The target was the tail fiber assembly protein from Enterobacteriaceae.

Target sequence: MDNKMLTLKNLTRYTPETYISGVIYLRDDEGNDWYESQKLFREDTWKIVYGDDGIICSCAKDVSMLYPVDMSVTEVEALPAGFDADLTWRFDGTSIVKIPQQSV

Starting minibinder sequence: MIEVYARRIGKNRFVFRVRIDEESGEEVIGTAELIKRNGKRYVKLTFRIGDEESRTSQRIESDDDNEKSITVPFRFKNITYSLTLN

Computed backbone of the complex, before any changes:
């Protein structure tokens, strides 16, 4: 039995019908609200934030520490050895992989 | 937005601390590092409270390497902080 990891794709700004002034609201491609969806993530997973190119710019275990405007969020069981949110890693849709480094 | 001022500890490295709960005295403790990658400037933040850690890299909107002060946001438990690197 495969365990599925939660993903919210392409979180973008929107104005909900009921809102608190001054709060920036996000929803994913399926219309799921970011703040409502935070409770659906497991507490024991890492959450990674990445753009359309898959380059990972943020990670945390506490999803409320993330601010994924115009980005996607995926939870994973573990981070690869040496991982950091330093723009040298990408998510390819299944795995976190190191971006080949180019010397200038 | 709550203002936080980092202390410089190197050319591109800073430390910061902010109390997030007055009653308990709980604090966020972290570092900031300035990074240049593919001609673009970023701030990498690593911050912790207890066993919780967050790492994030964000683009610096200013392109000027001579800028004396850089301000970036970070969030913890849906509260936004303004971090100034000077």

Every structure and outcome here was computed, and no binding was measured in the laboratory.

## Design 1: R55H+S57H+K77N

With R55H+S57H+K77N, the modelled interface deteriorated sharply from the start, leaving no reliable pose. On the binder's fifth strand, R55 and S57 had paired backbones with target C59 and C57, and R55 had formed a salt bridge with target D84. The binder's loop residue K77 had only grazed the target. No single mutation could be blamed.

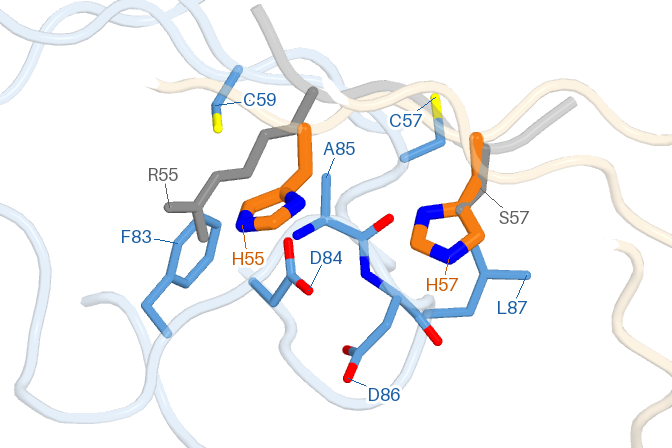
S57H and R55H laid onto the earlier pose near target C57, C59 and D84, with old side chains gray, new ones orange and target residues blue. Throughout, dashed lines are the polar contacts of just the one model drawn; the text counts only contacts that most of the models share.

## Design 2: Q58I

Q58I was superior by the score and became the running best. Neither residue at this fifth-strand position held a steady contact with the target. Isoleucine favors strands and may have steadied the binder, but the contacts offered no explanation.

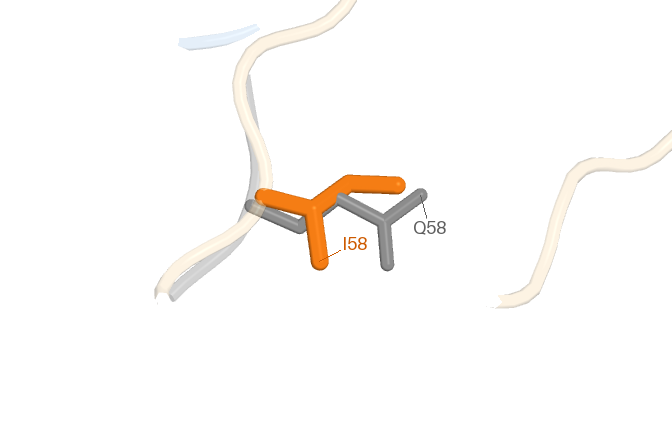
Q58I, with no target residue close enough to draw.

## Design 3: K44E

K44E was far inferior to the running best by the score. The lysine, on the binder's fourth strand, had lain against target D84 in a salt bridge. Glutamate produced no trustworthy pose, probably because it replaced that attraction with repulsion.

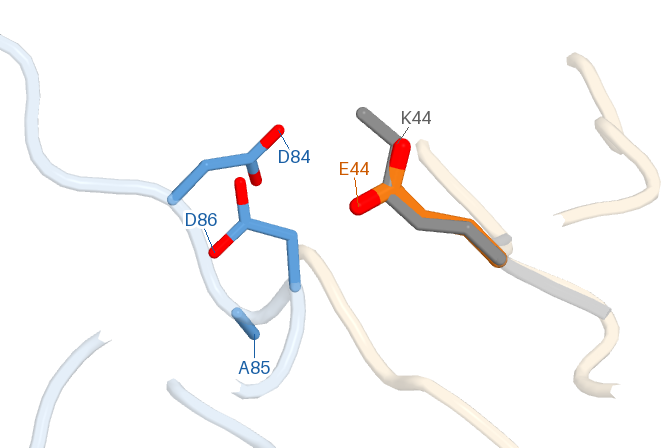
K44E laid onto the earlier pose beside target D84 and D86.

## Design 4: S57K

The modelled interface deteriorated greatly with S57K, and the binder could not be placed with confidence. Besides pairing with target C57, the serine had hydrogen-bonded to the backbone of target A85 and nestled against target L87. That space probably could not hold a long, charged side chain.

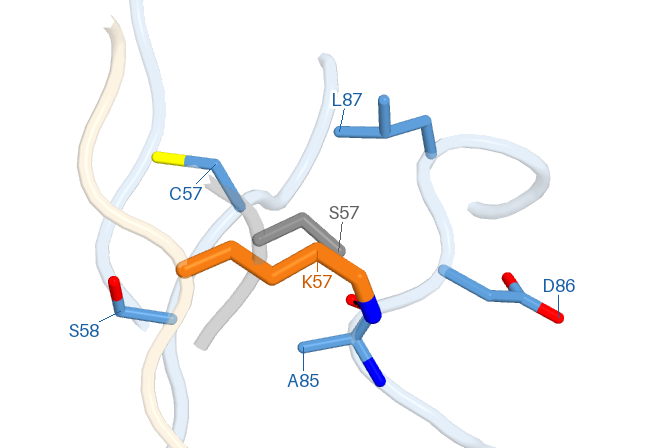
S57K among target C57, A85 and L87.

## Design 5: S57Y

S57Y also proved far inferior by the score, again without a dependable pose. Tyrosine has a hydroxyl like serine, but carries it beyond a bulky ring, poorly placed to repeat the bond to target A85. Together with the lysine result, this suggested a tight limit on size.

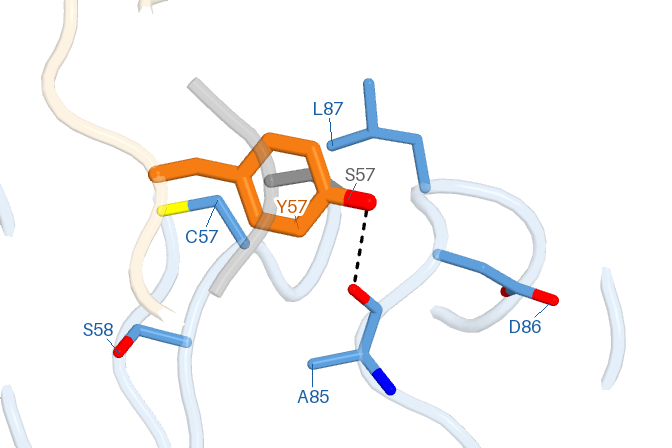
S57Y beside target C57, A85 and L87.

## Design 6: R37S+E53K+R75Y

Under R37S+E53K+R75Y, the modelled interface deteriorated severely and no convincing pose remained. In the running best, binder R37 had formed a salt bridge with target D86 and rested on target L87 and T88. Binder R75 had engaged target Y35 and Y67, while binder E53 had lain near target K61. Lost contacts or the charge reversal could each have mattered.

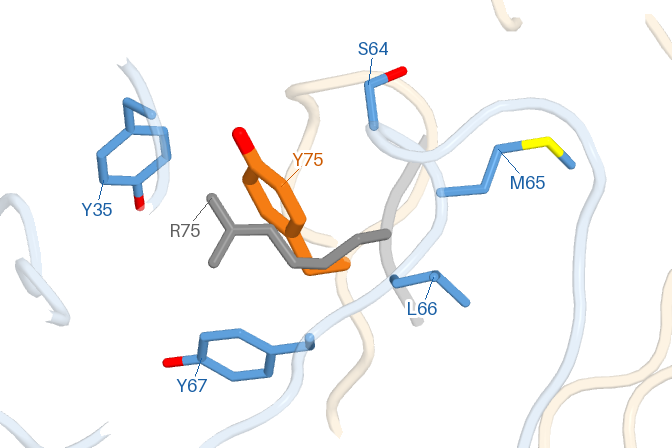
R75Y laid onto the earlier pose near target Y35 and Y67.

## Design 7: R55H

On its own, R55H was inferior by the score. Histidine kept the backbone bonds to target S58 and C59 and leaned on C59, but the salt bridge to target D84 disappeared. Shorter and mostly uncharged, it apparently could not stand in for arginine.

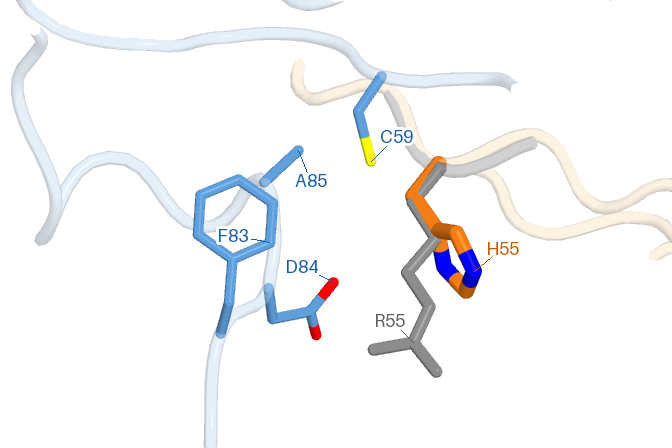
R55H near target C59 and D84.

## Design 8: I35V

I35V made the modelled interface deteriorate substantially. On the binder's third strand, isoleucine had only brushed target D86, whereas valine settled against target L87. Binder I49 gained contact with target M65, and binder N78 left target Y35. These modest shifts did not explain so large a decline.

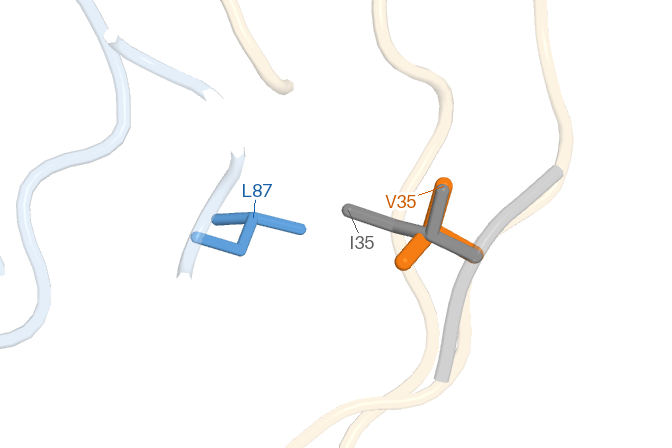
I35V near target L87, with the old binder laid onto the new pose.

## Design 9: R75E

By the score, R75E was inferior to the running best. On the binder's sixth strand, glutamate preserved both the hydrogen bond to target Y35 and the contact with target Y67. Negative charge may have suited this aromatic patch poorly, though the contacts revealed no cause.

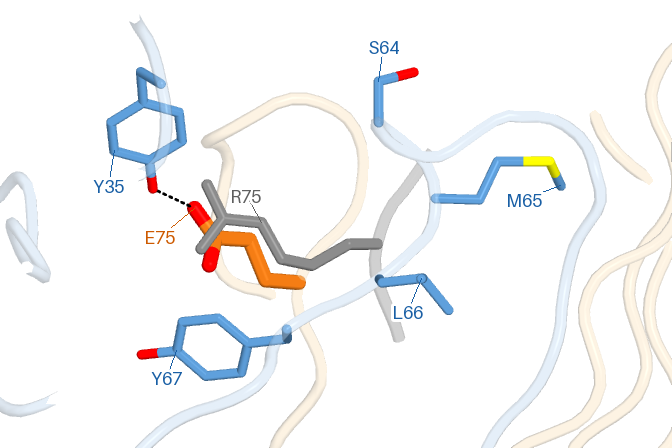
R75E near target Y35 and Y67.

## Design 10: R55W

R55W came out far inferior by the score. Tryptophan kept the backbone bonds and pressed against target W46, C59 and L79, but the salt bridge to target D84 was gone, and binder S57 lost touch with target L87. As with histidine, added packing seemed a poor exchange for the charge pair.

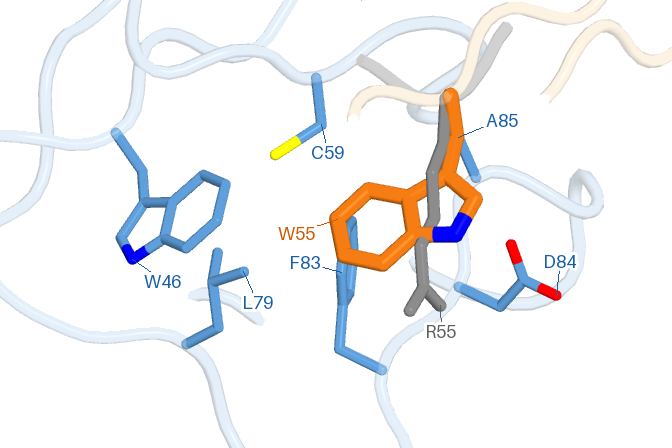
R55W among target W46, C59, L79 and D84.

## Design 11: S54A

The modelled interface improved with S54A, which was carried forward. Like serine, alanine sat against target M65, and dropping the hydroxyl plausibly suited that nonpolar neighbor. Binder I49 also reached target M65 and binder N78 met target V23, although hydrogen bonds to target S58 and Q38 were lost.

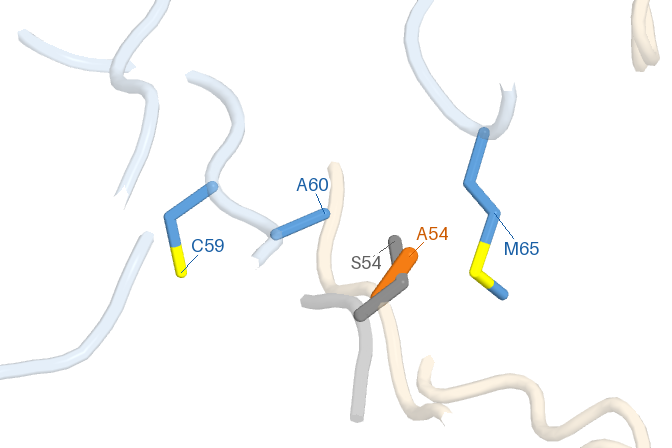
S54A beside target C59, A60 and M65.

## Design 12: R75M

R75M left the score essentially level, so the running best stayed. Methionine lay against target Y67 as arginine had, and binder P73 joined it there, while binder N78 left target V23. Position 75 apparently did not require a positive charge.

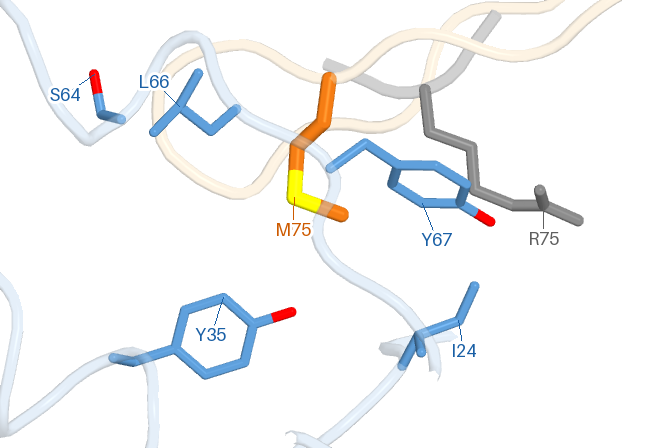
R75M near target I24, Y35 and Y67.

## Design 13: A54W

With A54W, the modelled interface deteriorated drastically and yielded no credible pose. Alanine had fitted against target M65, right beside the paired strands. Although tryptophan is hydrophobic too, its bulk probably held the two proteins apart.

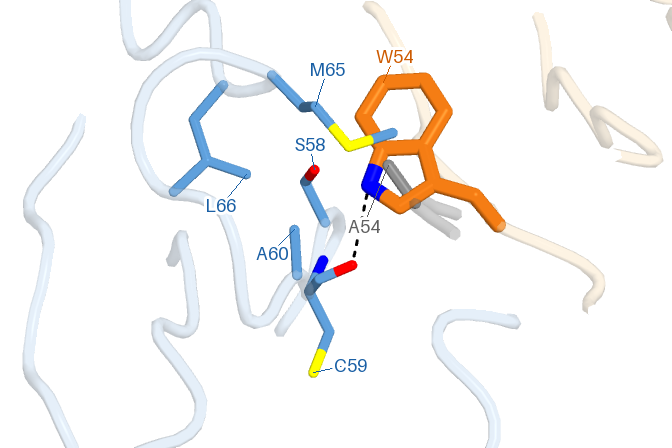
A54W beside target C59, A60 and M65.

## Design 14: E53R

E53R was far inferior by the score. Both side chains, on the binder's fifth strand, only skimmed target C59, A60, K61 and M65, and binder N78 lost its contact with target V23. A positive charge near target K61 may have been unfavorable, but the contacts did not establish this.

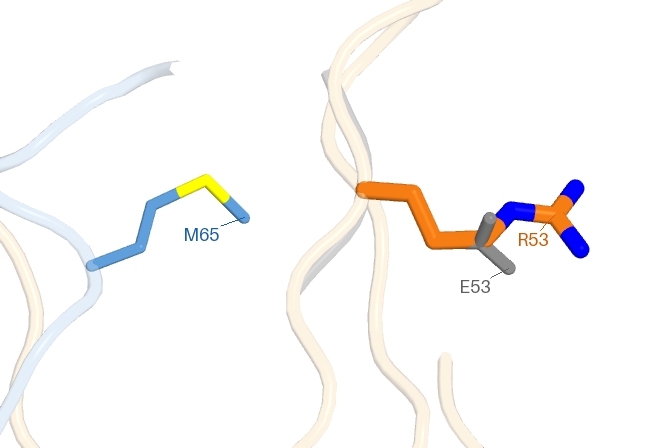
E53R near target M65.

## Design 15: E53M

The modelled interface also deteriorated with E53M, though less steeply. The same faint contacts remained, so they did not account for the result. Removing the negative charge cost less than reversing it, consistent with a longer-range attraction between binder E53 and target K61.

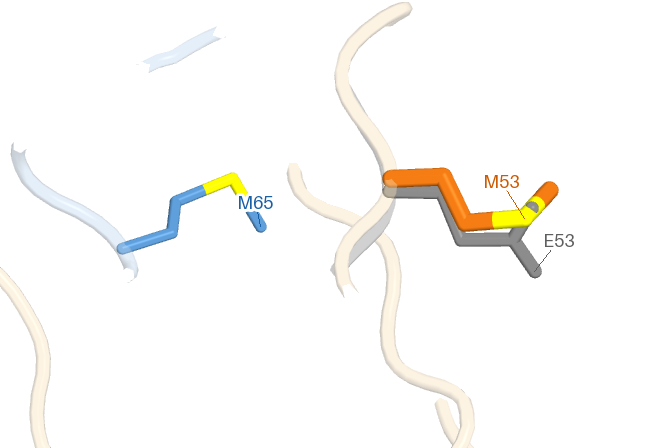
E53M near target M65.

## Design 16: I49V

I49V was superior by the score and took over as the running best. The shorter side chain, on the binder's fourth strand, gave up its contact with target M65. Binder R75 now reached that methionine, and binder R55 regained its backbone bond to target S58. The trimming may have let the strands settle better, even though binder E52 approached the like-charged target D62.

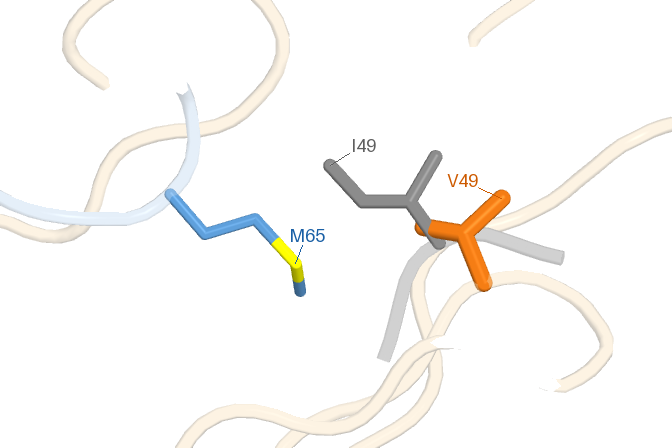
I49V near target M65.

## Design 17: R37H+T56S+R75M

With R37H+T56S+R75M, the modelled interface improved, and all three mutations were kept. Binder H37 stayed on target L87 but lost arginine's links to target D86 and T88. Binder S56 retained the hydrogen bond to target S58, with less packing. Binder M75 gave up target Y35 and M65, kept target Y67 and gained target I24, which binder T80 also reached.

Binder P73 met target Y67, and the like-charge approach between binder E52 and target D62 eased. Broader nonpolar contact may have helped, but R75M alone had been neutral earlier, and no single mutation could be credited.

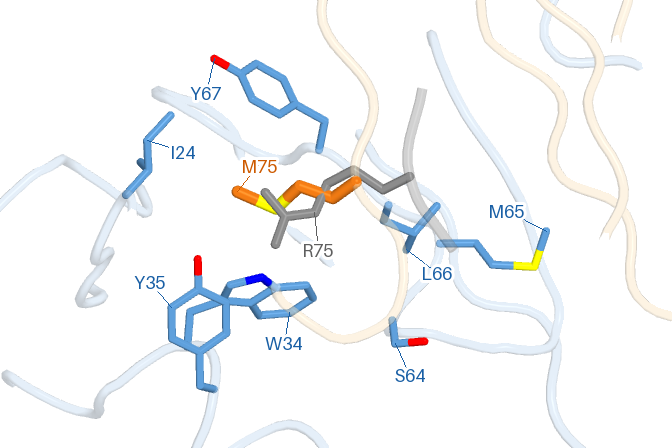
R75M near target I24, Y35, M65 and Y67.

## Design 18: P73Y

P73Y made no appreciable difference by the score and was not kept. On the binder's sixth strand, tyrosine rested against target Y67 just as proline had. The larger ring found no new partner.

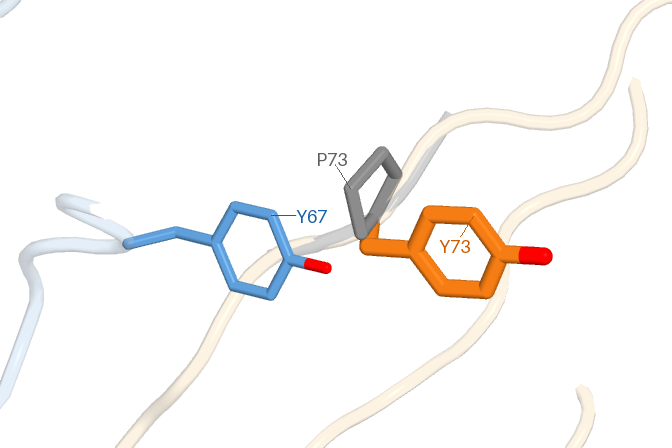
P73Y beside target Y67.

## Design 19: M1A+R48E+K77V

M1A+R48E+K77V was inferior by the score and was set aside. Binder V77 kept lysine's backbone bonds to target S64, and binder E48, like arginine, scarcely met target M65. Binder A1 lost methionine's light touch on target G22 and I24, and binder M75 and T80 both came away from target I24. That loss may have mattered, but could not be traced to one mutation.

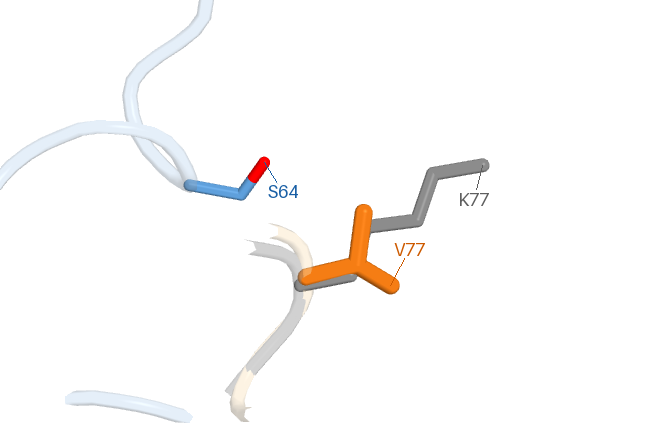
K77V beside target S64.

## What the predictions favored

The best design overall was design 17, far superior to the start by the score and with a confidently predicted interface. It carried R37H+I49V+S54A+T56S+Q58I+R75M.

Final sequence: MIEVYARRIGKNRFVFRVRIDEESGEEVIGTAELIKHNGKRYVKLTFRVGDEEARSSIRIESDDDNEKSITVPFMFKNITYSLTLN

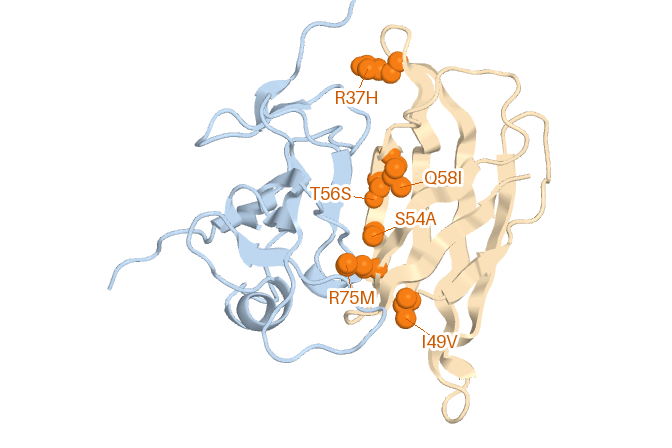
The final complex, with the target pale blue, the binder pale orange and side chains that differ from the start as orange spheres.

The predictions favored a binder strand paired with target C57 to C59, with small side chains along it: alanine at 54 against target M65, a hydroxyl at 56 for target S58, and serine at 57 beside target A85 and L87. They also favored positive charges, binder K44 and R55, facing target D84, and glutamate at binder position 53.

Around this core, binder H37 and Y42 covered target L87, binder F47 and F76 covered target M65, and binder P73, M75 and T80 covered the patch formed by target Y67 and I24. Binder K77 bonded to target S64 through its backbone, and binder N78 met target Y35 and Q38. Isoleucine was preferred at binder positions 35 and 58, and valine at 49, for less evident reasons.

The changes to avoid, by these predictions, were bulk at binder positions 54 and 57, loss of either salt bridge to target D84, loss of the negative charge at 53, and glutamate at 75.